User: The target is a contact-dependent growth inhibition system immunity protein from Cytophagales: MKSTKTKLENNWKTKALENLEKDYWADPTHESQLVKSCHRLRKKPLKDFETEDLRIMIGQNIGLNYLMPLALDVLKDDIFVEGDLCAGDILKAVLTSDIEYWSVERDAFTKLQEVISENKTLLVEKSHESLDHFDKLSNSINF
The starting design is an 85-residue minibinder: MEKKSISIKLKSDLSYEEIRKIIKKYVDAGKISEGKAEMLNWIVDVFEKNGTFELPGPESHKYFPNLGKELLLQINLLQKMLEAQ

Co-folded model of the target and the binder:
Amino acid sequence: MKSTKTKLENNWKTKALENLEKDYWADPTHESQLVKSCHRLRKKPLKDFETEDLRIMIGQNIGLNYLMPLALDVLKDDIFVEGDLCAGDILKAVLTSDIEYWSVERDAFTKLQEVISENKTLLVEKSHESLDHFDKLSNSINF
Amino acid sequence: MEKKSISIKLKSDLSYEEIRKIIKKYVDAGKISEGKAEMLNWIVDVFEKNGTFELPGPESHKYFPNLGKELLLQINLLQKMLEAQ
Repeated sequence: MKSTKTKLENNWKTKALENLEKDYWADPTHESQLVKSCHRLRKKPLKDFETEDLRIMIGQNIGLNYLMPLALDVLKDDIFVEGDLCAGDILKAVLTSDIEYWSVERDAFTKLQEVISENKTLLVEKSHESLDHFDKLSNSINF
Repeated sequence: MEKKSISIKLKSDLSYEEIRKIIKKYVDAGKISEGKAEMLNWIVDVFEKNGTFELPGPESHKYFPNLGKELLLQINLLQKMLEAQ
């Protein structure tokens, strides 16, 4: 059904997830601050996303078709990029995200493989956990 | 075994007023954003009201099964900030 690659329109980063997905959430009432934050991030233009915004939303498996390309670009620049938690927290969120996304988005998975491969020596030395997560992810998708 | 929620206690001798001042200090120093401060202050409000923080289990919210996991990460961040004092 949704086996198609997400097509990125011109100027897509000037738009928010709710516009891009055409999925408008009702205002949250009586919800935790975390849920309220996710609702607010649905309305935030992607060009204004900070690294922590990516970590939070990917961690909730929200907006992956648009946020994963952004996260992969950031990881390509610095695989240990840090949101608010620690070095490598973006990578961990990416590697532990929804398997269904990765099973469909082959170009995104190829880019993830490239990012991992380009940093293999650093990951062996400093984050074997990340390699374990990547192996688990790779073994779980259809190849 | 049976219960799914986990109850967290904040490990600090600081008063809640002192904790809120530390959060503000981090914002003023540019170490955390105002949005992060809003999240952490809400966590402090929960601790102040209840004495503990009850983490939601994966079944407790039908649209956000990872809430508990993320809230634990935020609480651990707060705990780390307090321990750095």
What is the site like?

Reply: The binder's second and third helices and the loop between them cover a hydrophobic patch that includes target W25, L34, V35 and C38. Around it lie polar and charged target residues, including Q33, E52, R55, Q60 and D84. All structures and outcomes here are computed, not measured. Each mutant is compared with the reference, the best design so far, and its swaps carry forward only if it improves on that.

User: Binder E70, in helix 3, touches target L34 and forms a salt bridge with R55, close to the like-charged E52. Is E70W a predicted upgrade or downgrade for binding?

Reply: A large predicted downgrade. No reliable pose emerges. Tryptophan cannot keep the salt bridge, which probably matters more than relief from the nearby negative charge.

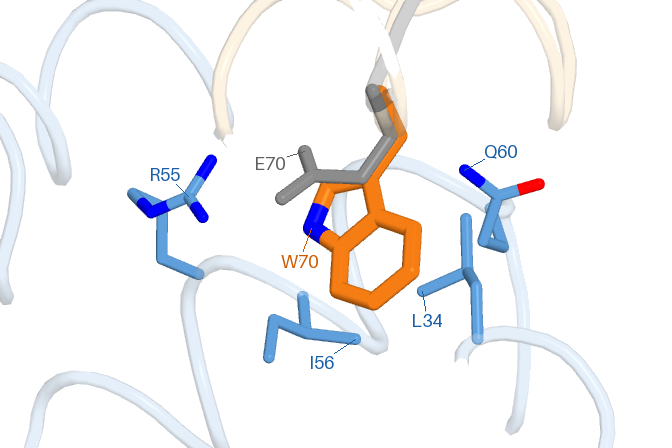
Binder E70W with target L34, R55, I56 and Q60, showing the old side chain in gray, the new in orange and target residues in blue. Throughout, dashed lines are the polar contacts of just the one model drawn; the description keeps to bonds found in a majority of the models.

User: Classify the predicted effect of E70R, at that same position, as increased, decreased or unchanged binding.

Reply: Predicted binding is sharply decreased, again without a dependable pose. Arginine could complement target E52, but likely repels R55.

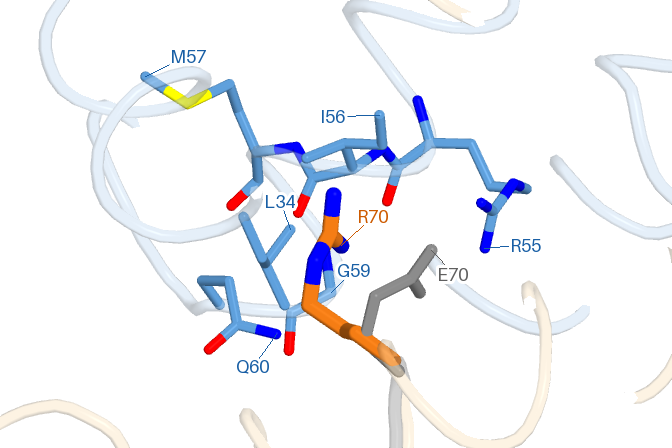
Binder E70R with target L34, R55, I56 and Q60.

User: Binder G35, in helix 2, has no steady target contact. Evaluate the effect of G35D on affinity.

Reply: Predicted affinity increases, and this mutant becomes the reference. The aspartate forms a salt bridge with target R40, apparently putting an idle position to work.

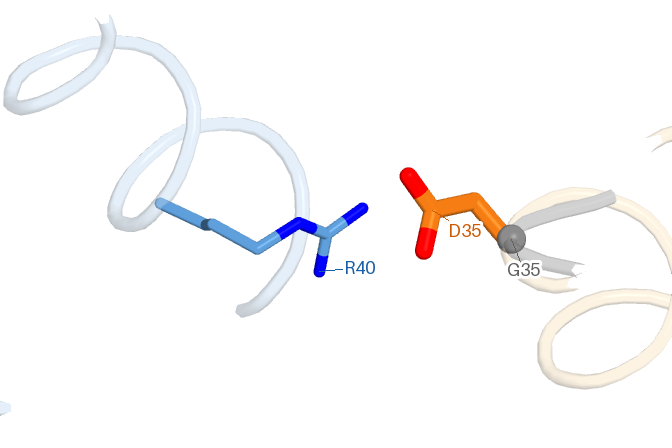
Binder G35D with target R40.

User: In binder helix 2, E34 has no steady contact and M39 rests on target Q33 and L34. In helix 3, L73 meets target L85. Is E34K with M39Q and L73A an upgrade or a downgrade?

Reply: A large downgrade in modelled binding. Binder K34 stays unengaged, Q39 keeps target Q33 but trades L34 for a hydrogen bond to S37, and binder A73 only grazes target L85. Binder K36 also loses its salt bridge to target D84. Reduced hydrophobic packing may contribute, but no swap is isolated.

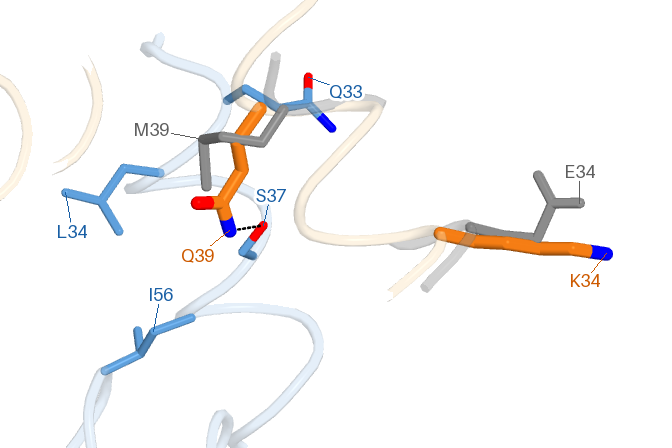
Binder M39Q and E34K with target Q33, L34, S37 and I56.

User: Binder K36, in helix 2, pairs with target E52 and D84 near the positive R55. In helix 3, L67 touches target L34 and V35, and L73 touches target L85. How would you classify K36Y with L67F and L73E?

Reply: Expected binding is greatly decreased, and the binder's placement is uncertain. Lost salt bridges, added bulk or a charge beside target L85 could each be responsible.

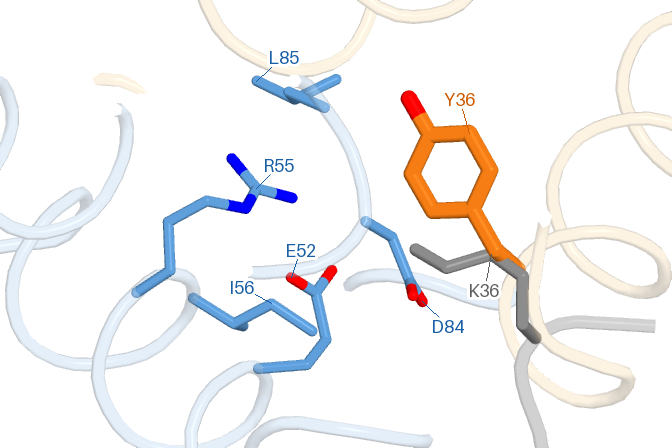
Binder K36Y with target E52, R55, D84 and L85.

User: What does K36M alone, replacing that salt-bridging lysine, do to affinity?

Reply: It has no discernible effect on predicted affinity, so the reference stays. Methionine lies against target D84, which gains hydrogen bonds from binder S33, while binder D35 now sits near the like-charged target D53. The gains seem to offset the losses.

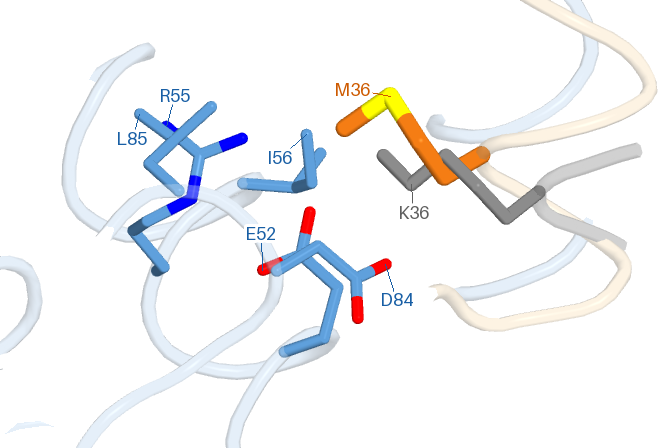
Binder K36M with target E52, R55, D84 and L85.

User: Binder loop residue H61 hydrogen-bonds to target E31. Is H61Y an upgrade or a downgrade?

Reply: A predicted downgrade. Tyrosine hardly contacts target E31, perhaps because its longer side chain misplaces the hydrogen-bonding group.

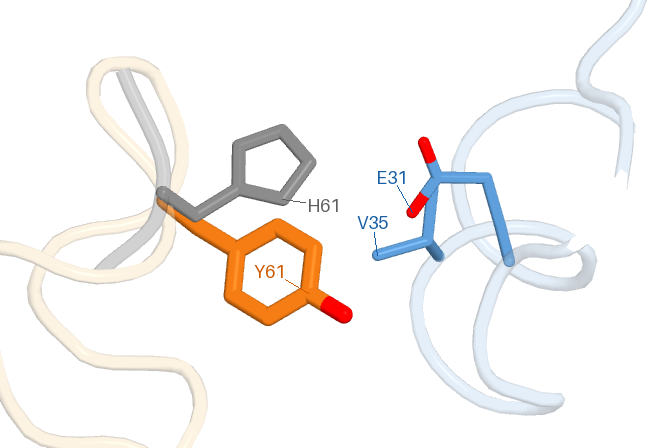
Binder H61Y with target E31 and V35.

User: Binder K36 pairs with target E52 and D84, loop residue N66 hydrogen-bonds to target G59 and Q60, and helix 3's L71 touches target L34. Classify K36M with N66M and L71K.

Reply: Computed binding is greatly decreased. The binder adopts another pose, with M36 disengaged, M66 on the patch around target W25 and V35, and K71 bonding to target E31 and the H30 backbone. Since K36M alone is neutral, the other swaps are the likelier causes.

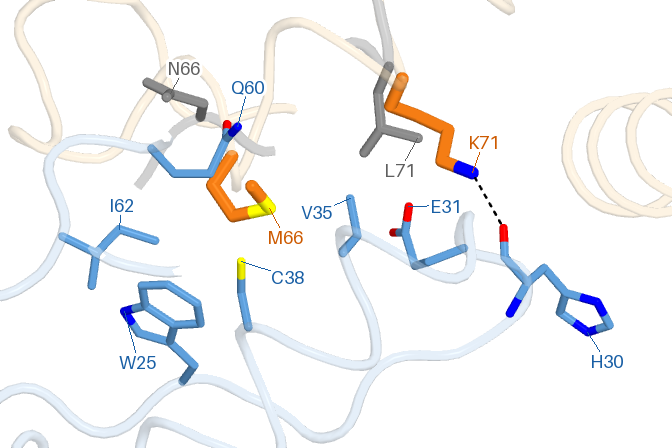
Binder N66M and L71K with target W25, H30, E31 and V35.

User: Evaluate K36M with F64L and L73A. Binder K36 has those salt bridges, loop residue F64 sits against target W25, V35, C38 and I62, and binder L73 meets target L85.

Reply: Predicted affinity increases, and all three swaps enter the reference. Binder L64 keeps target W25, V35 and C38, leaves I62 and reaches L34 and Q60. Binder M36 and S33 engage target D84, while binder A73 scarcely reaches target L85. Among like charges, binder E70 is no longer near target E52, though binder D35 approaches target D53. Leucine may fit the patch better, but its share of the gain is unknown.

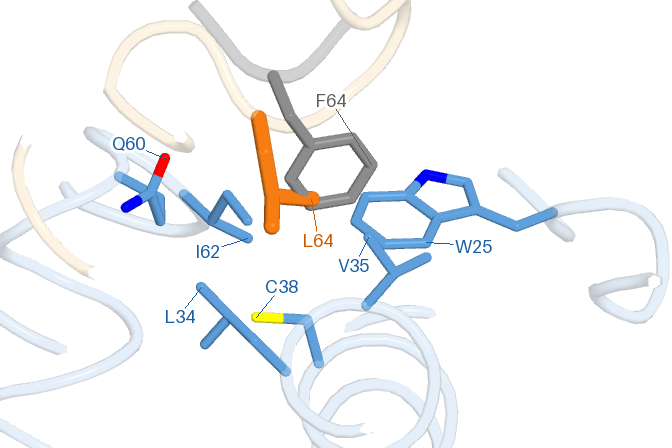
Binder F64L with target W25, L34, V35, C38, Q60 and I62.

User: Binder loop residue Y63 touches target W25 and H39. Binder N66 bonds to target G59 and Q60, and binder E70 contacts target L34, I56 and R55. Is Y63V with N66W and E70V an upgrade or a downgrade?

Reply: A steep predicted downgrade, with no trustworthy pose. Removing an aromatic contact, a side-chain hydrogen bond and a salt bridge together probably leaves too little to position the binder.

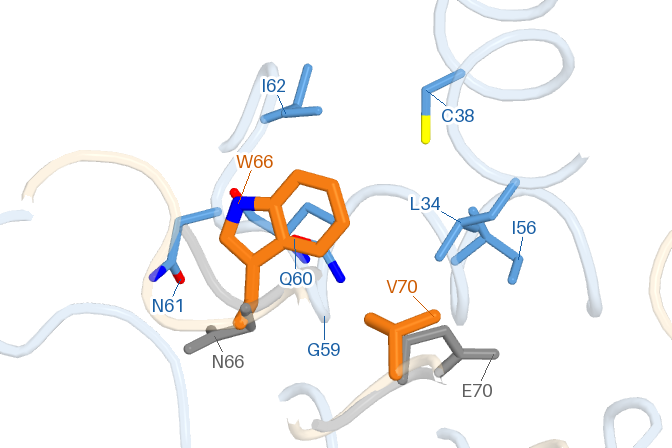
Binder N66W and E70V with target L34, I56, G59 and Q60.

User: Binder loop residue I32 rests on target D84. In helix 3, E70 pairs with target R55, and Q74 brushes target L34 and I56. Classify I32M with E70I and Q74Y.

Reply: Modelled binding is greatly decreased, and the pose is unresolved. Losing binder E70 is a plausible cause given the single swaps there, though the others may contribute.

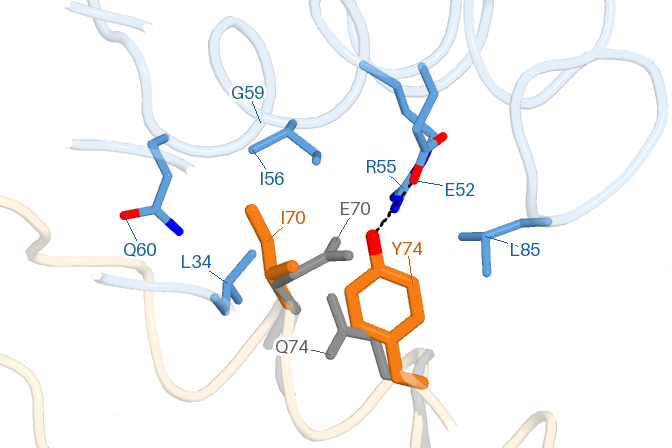
Binder E70I and Q74Y with target L34, R55 and I56.

User: Binder L64 nestles among target W25, L34, V35, C38 and Q60. Evaluate L64Y.

Reply: Predicted affinity decreases sharply. Tyrosine keeps target V35 and C38 and hydrogen-bonds to H39, but binder H61 and Y63 lose their packing. Phenylalanine is tolerated in earlier references, so the hydroxyl seems more troublesome than the ring.

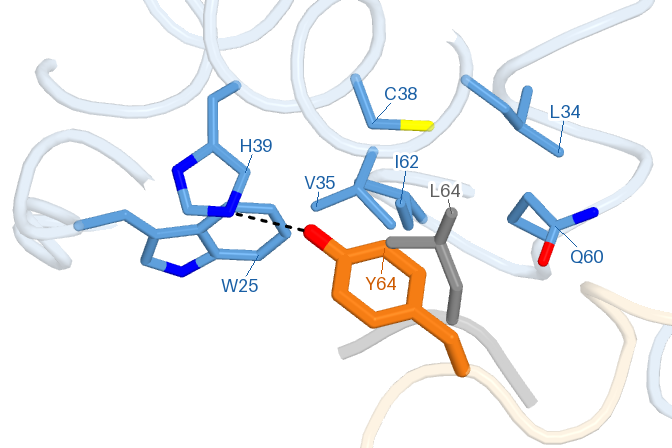
Binder L64Y with target W25, V35, C38 and H39.

User: In the binder's loops, K31 grazes target D84, S33 hydrogen-bonds to it, and P65 leans on target Q60. Is K31Q with S33H and P65S an upgrade or a downgrade?

Reply: A large downgrade in expected binding. The binder cannot be placed reliably. Histidine may disrupt the serine's bonds, and removing proline may loosen its loop, but these effects cannot be separated.

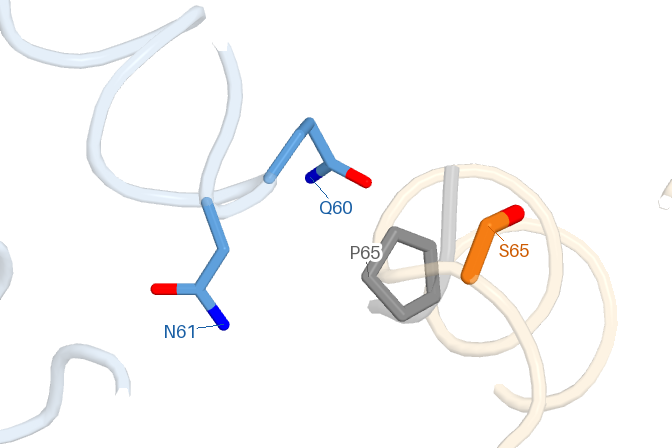
Binder P65S with target Q60 and N61.

User: Binder N66 hydrogen-bonds to the backbone of target G59 and, through its own backbone, to target Q60. Classify N66T.

Reply: Predicted binding is greatly decreased. Threonine makes no lasting contact, the pose shifts, and binder E38, Y63 and L64 each lose a target interaction. Asparagine's amide probably anchors the loop in a way that shorter, branched threonine cannot.

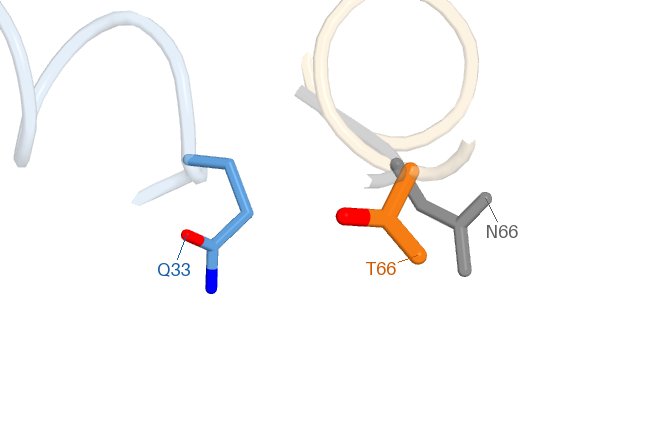
Binder N66T with target Q33.

User: Binder L67 touches target L34, and its backbone bonds to target Q60. Evaluate L67S.

Reply: Computed affinity decreases. The backbone bond survives but the packing goes, suggesting that the hydrophobic side chain makes its own contribution.

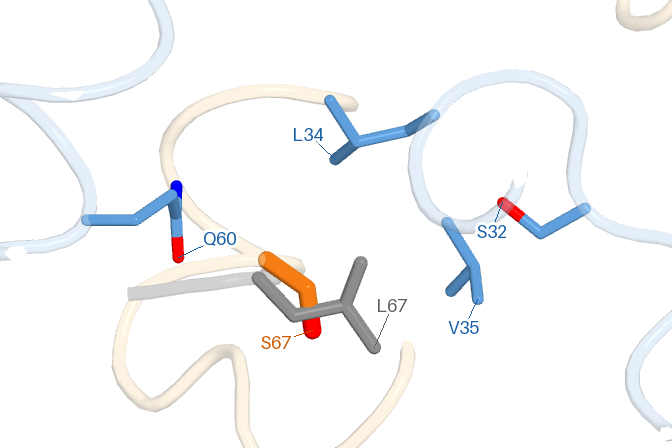
Binder L67S with target L34, V35 and Q60.

User: Binder P65 meets target Q60. In helix 3, E70 contacts target L34, I56 and R55, and binder L77 touches target L85. Is P65L with E70L and L77H an upgrade or a downgrade?

Reply: A major predicted downgrade, with no settled pose. That matches every other mutant lacking binder E70, so it says little about the other swaps individually.

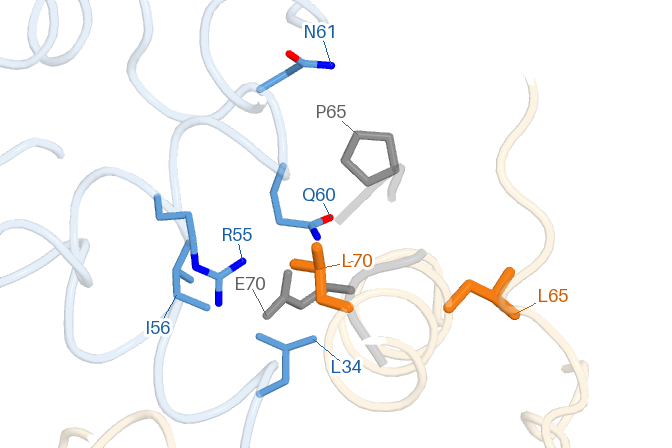
Binder E70L and P65L with target L34, R55, I56 and Q60.

User: Classify L64N, replacing the binder leucine on the patch around target W25 and V35.

Reply: Modelled binding is greatly decreased. Asparagine holds no steady contact, and binder H61 and Y63 lose their packing, although binder N66 gains some against target Q60. A polar amide likely suits this greasy surface poorly.

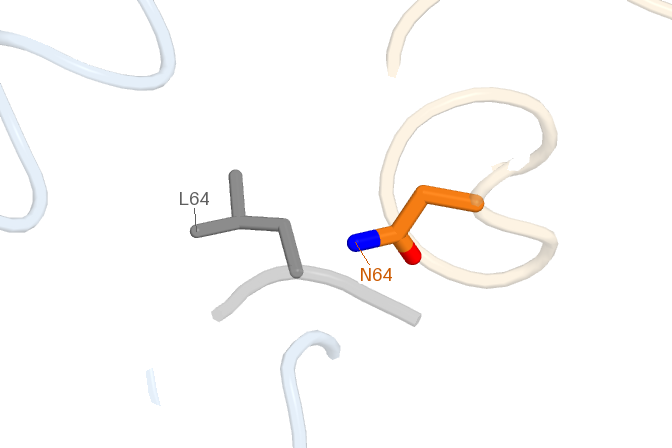
Close-up of binder L64N.

User: Evaluate L64A, at that same patch.

Reply: Predicted affinity decreases steeply. Alanine only skims target V35 and Q60, and binder L71 loses target L34. Being nonpolar is apparently insufficient without the bulk to fill the space.

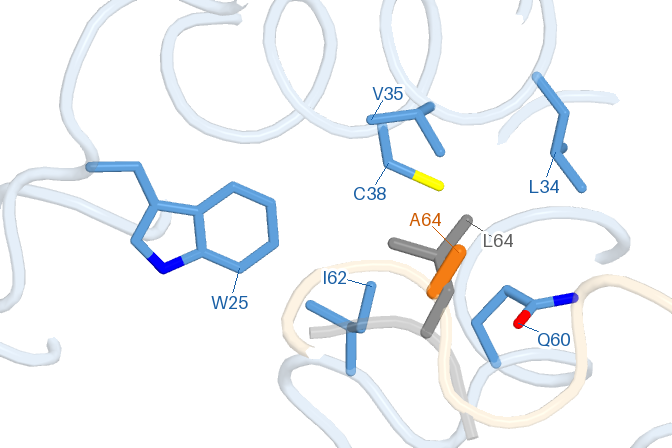
Binder L64A with target W25, L34, V35 and Q60.

User: Which design is best overall, and what does this target want?

Reply: The best carries G35D, K36M, F64L and L73A, and is predicted to bind far better than the start, with a confidently modelled interface: MEKKSISIKLKSDLSYEEIRKIIKKYVDAGKISEDMAEMLNWIVDVFEKNGTFELPGPESHKYLPNLGKELLAQINLLQKMLEAQ

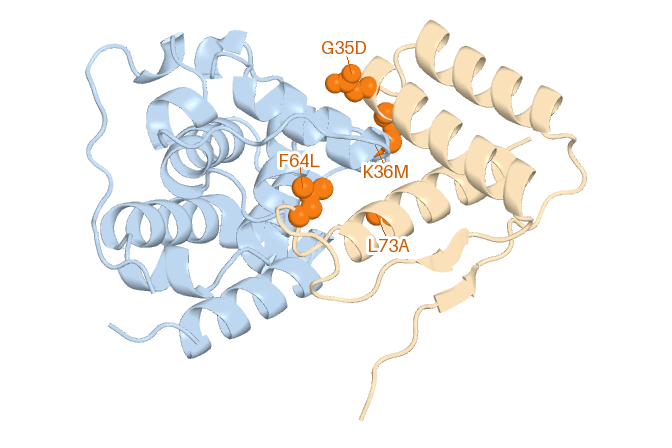
The whole final complex, with the target pale blue, the binder pale orange and side chains that differ from the start as orange spheres.

The predictions favor a substantial hydrophobic side chain at binder position 64, facing target W25, L34, V35 and C38. Leucine appears in the best design and phenylalanine is tolerated, while tyrosine, asparagine and alanine fare badly. They also favor binder N66 bonding to the target G59 backbone, binder E70 pairing with target R55, and binder D35 pairing with target R40.

In supporting roles, binder L67 is preferred over serine against target L34, and binder H61 over tyrosine. Binder position 36 accepts lysine or methionine beside target D84. Binder S33, M39, Y63, P65, L71 and L77 also line the interface, but they change only in combinations, so their individual importance is uncertain.

The predictions argue against shrinking or adding polarity to the binder's side chains at 64 and 67, and against giving up its polar anchors at 66 and 70.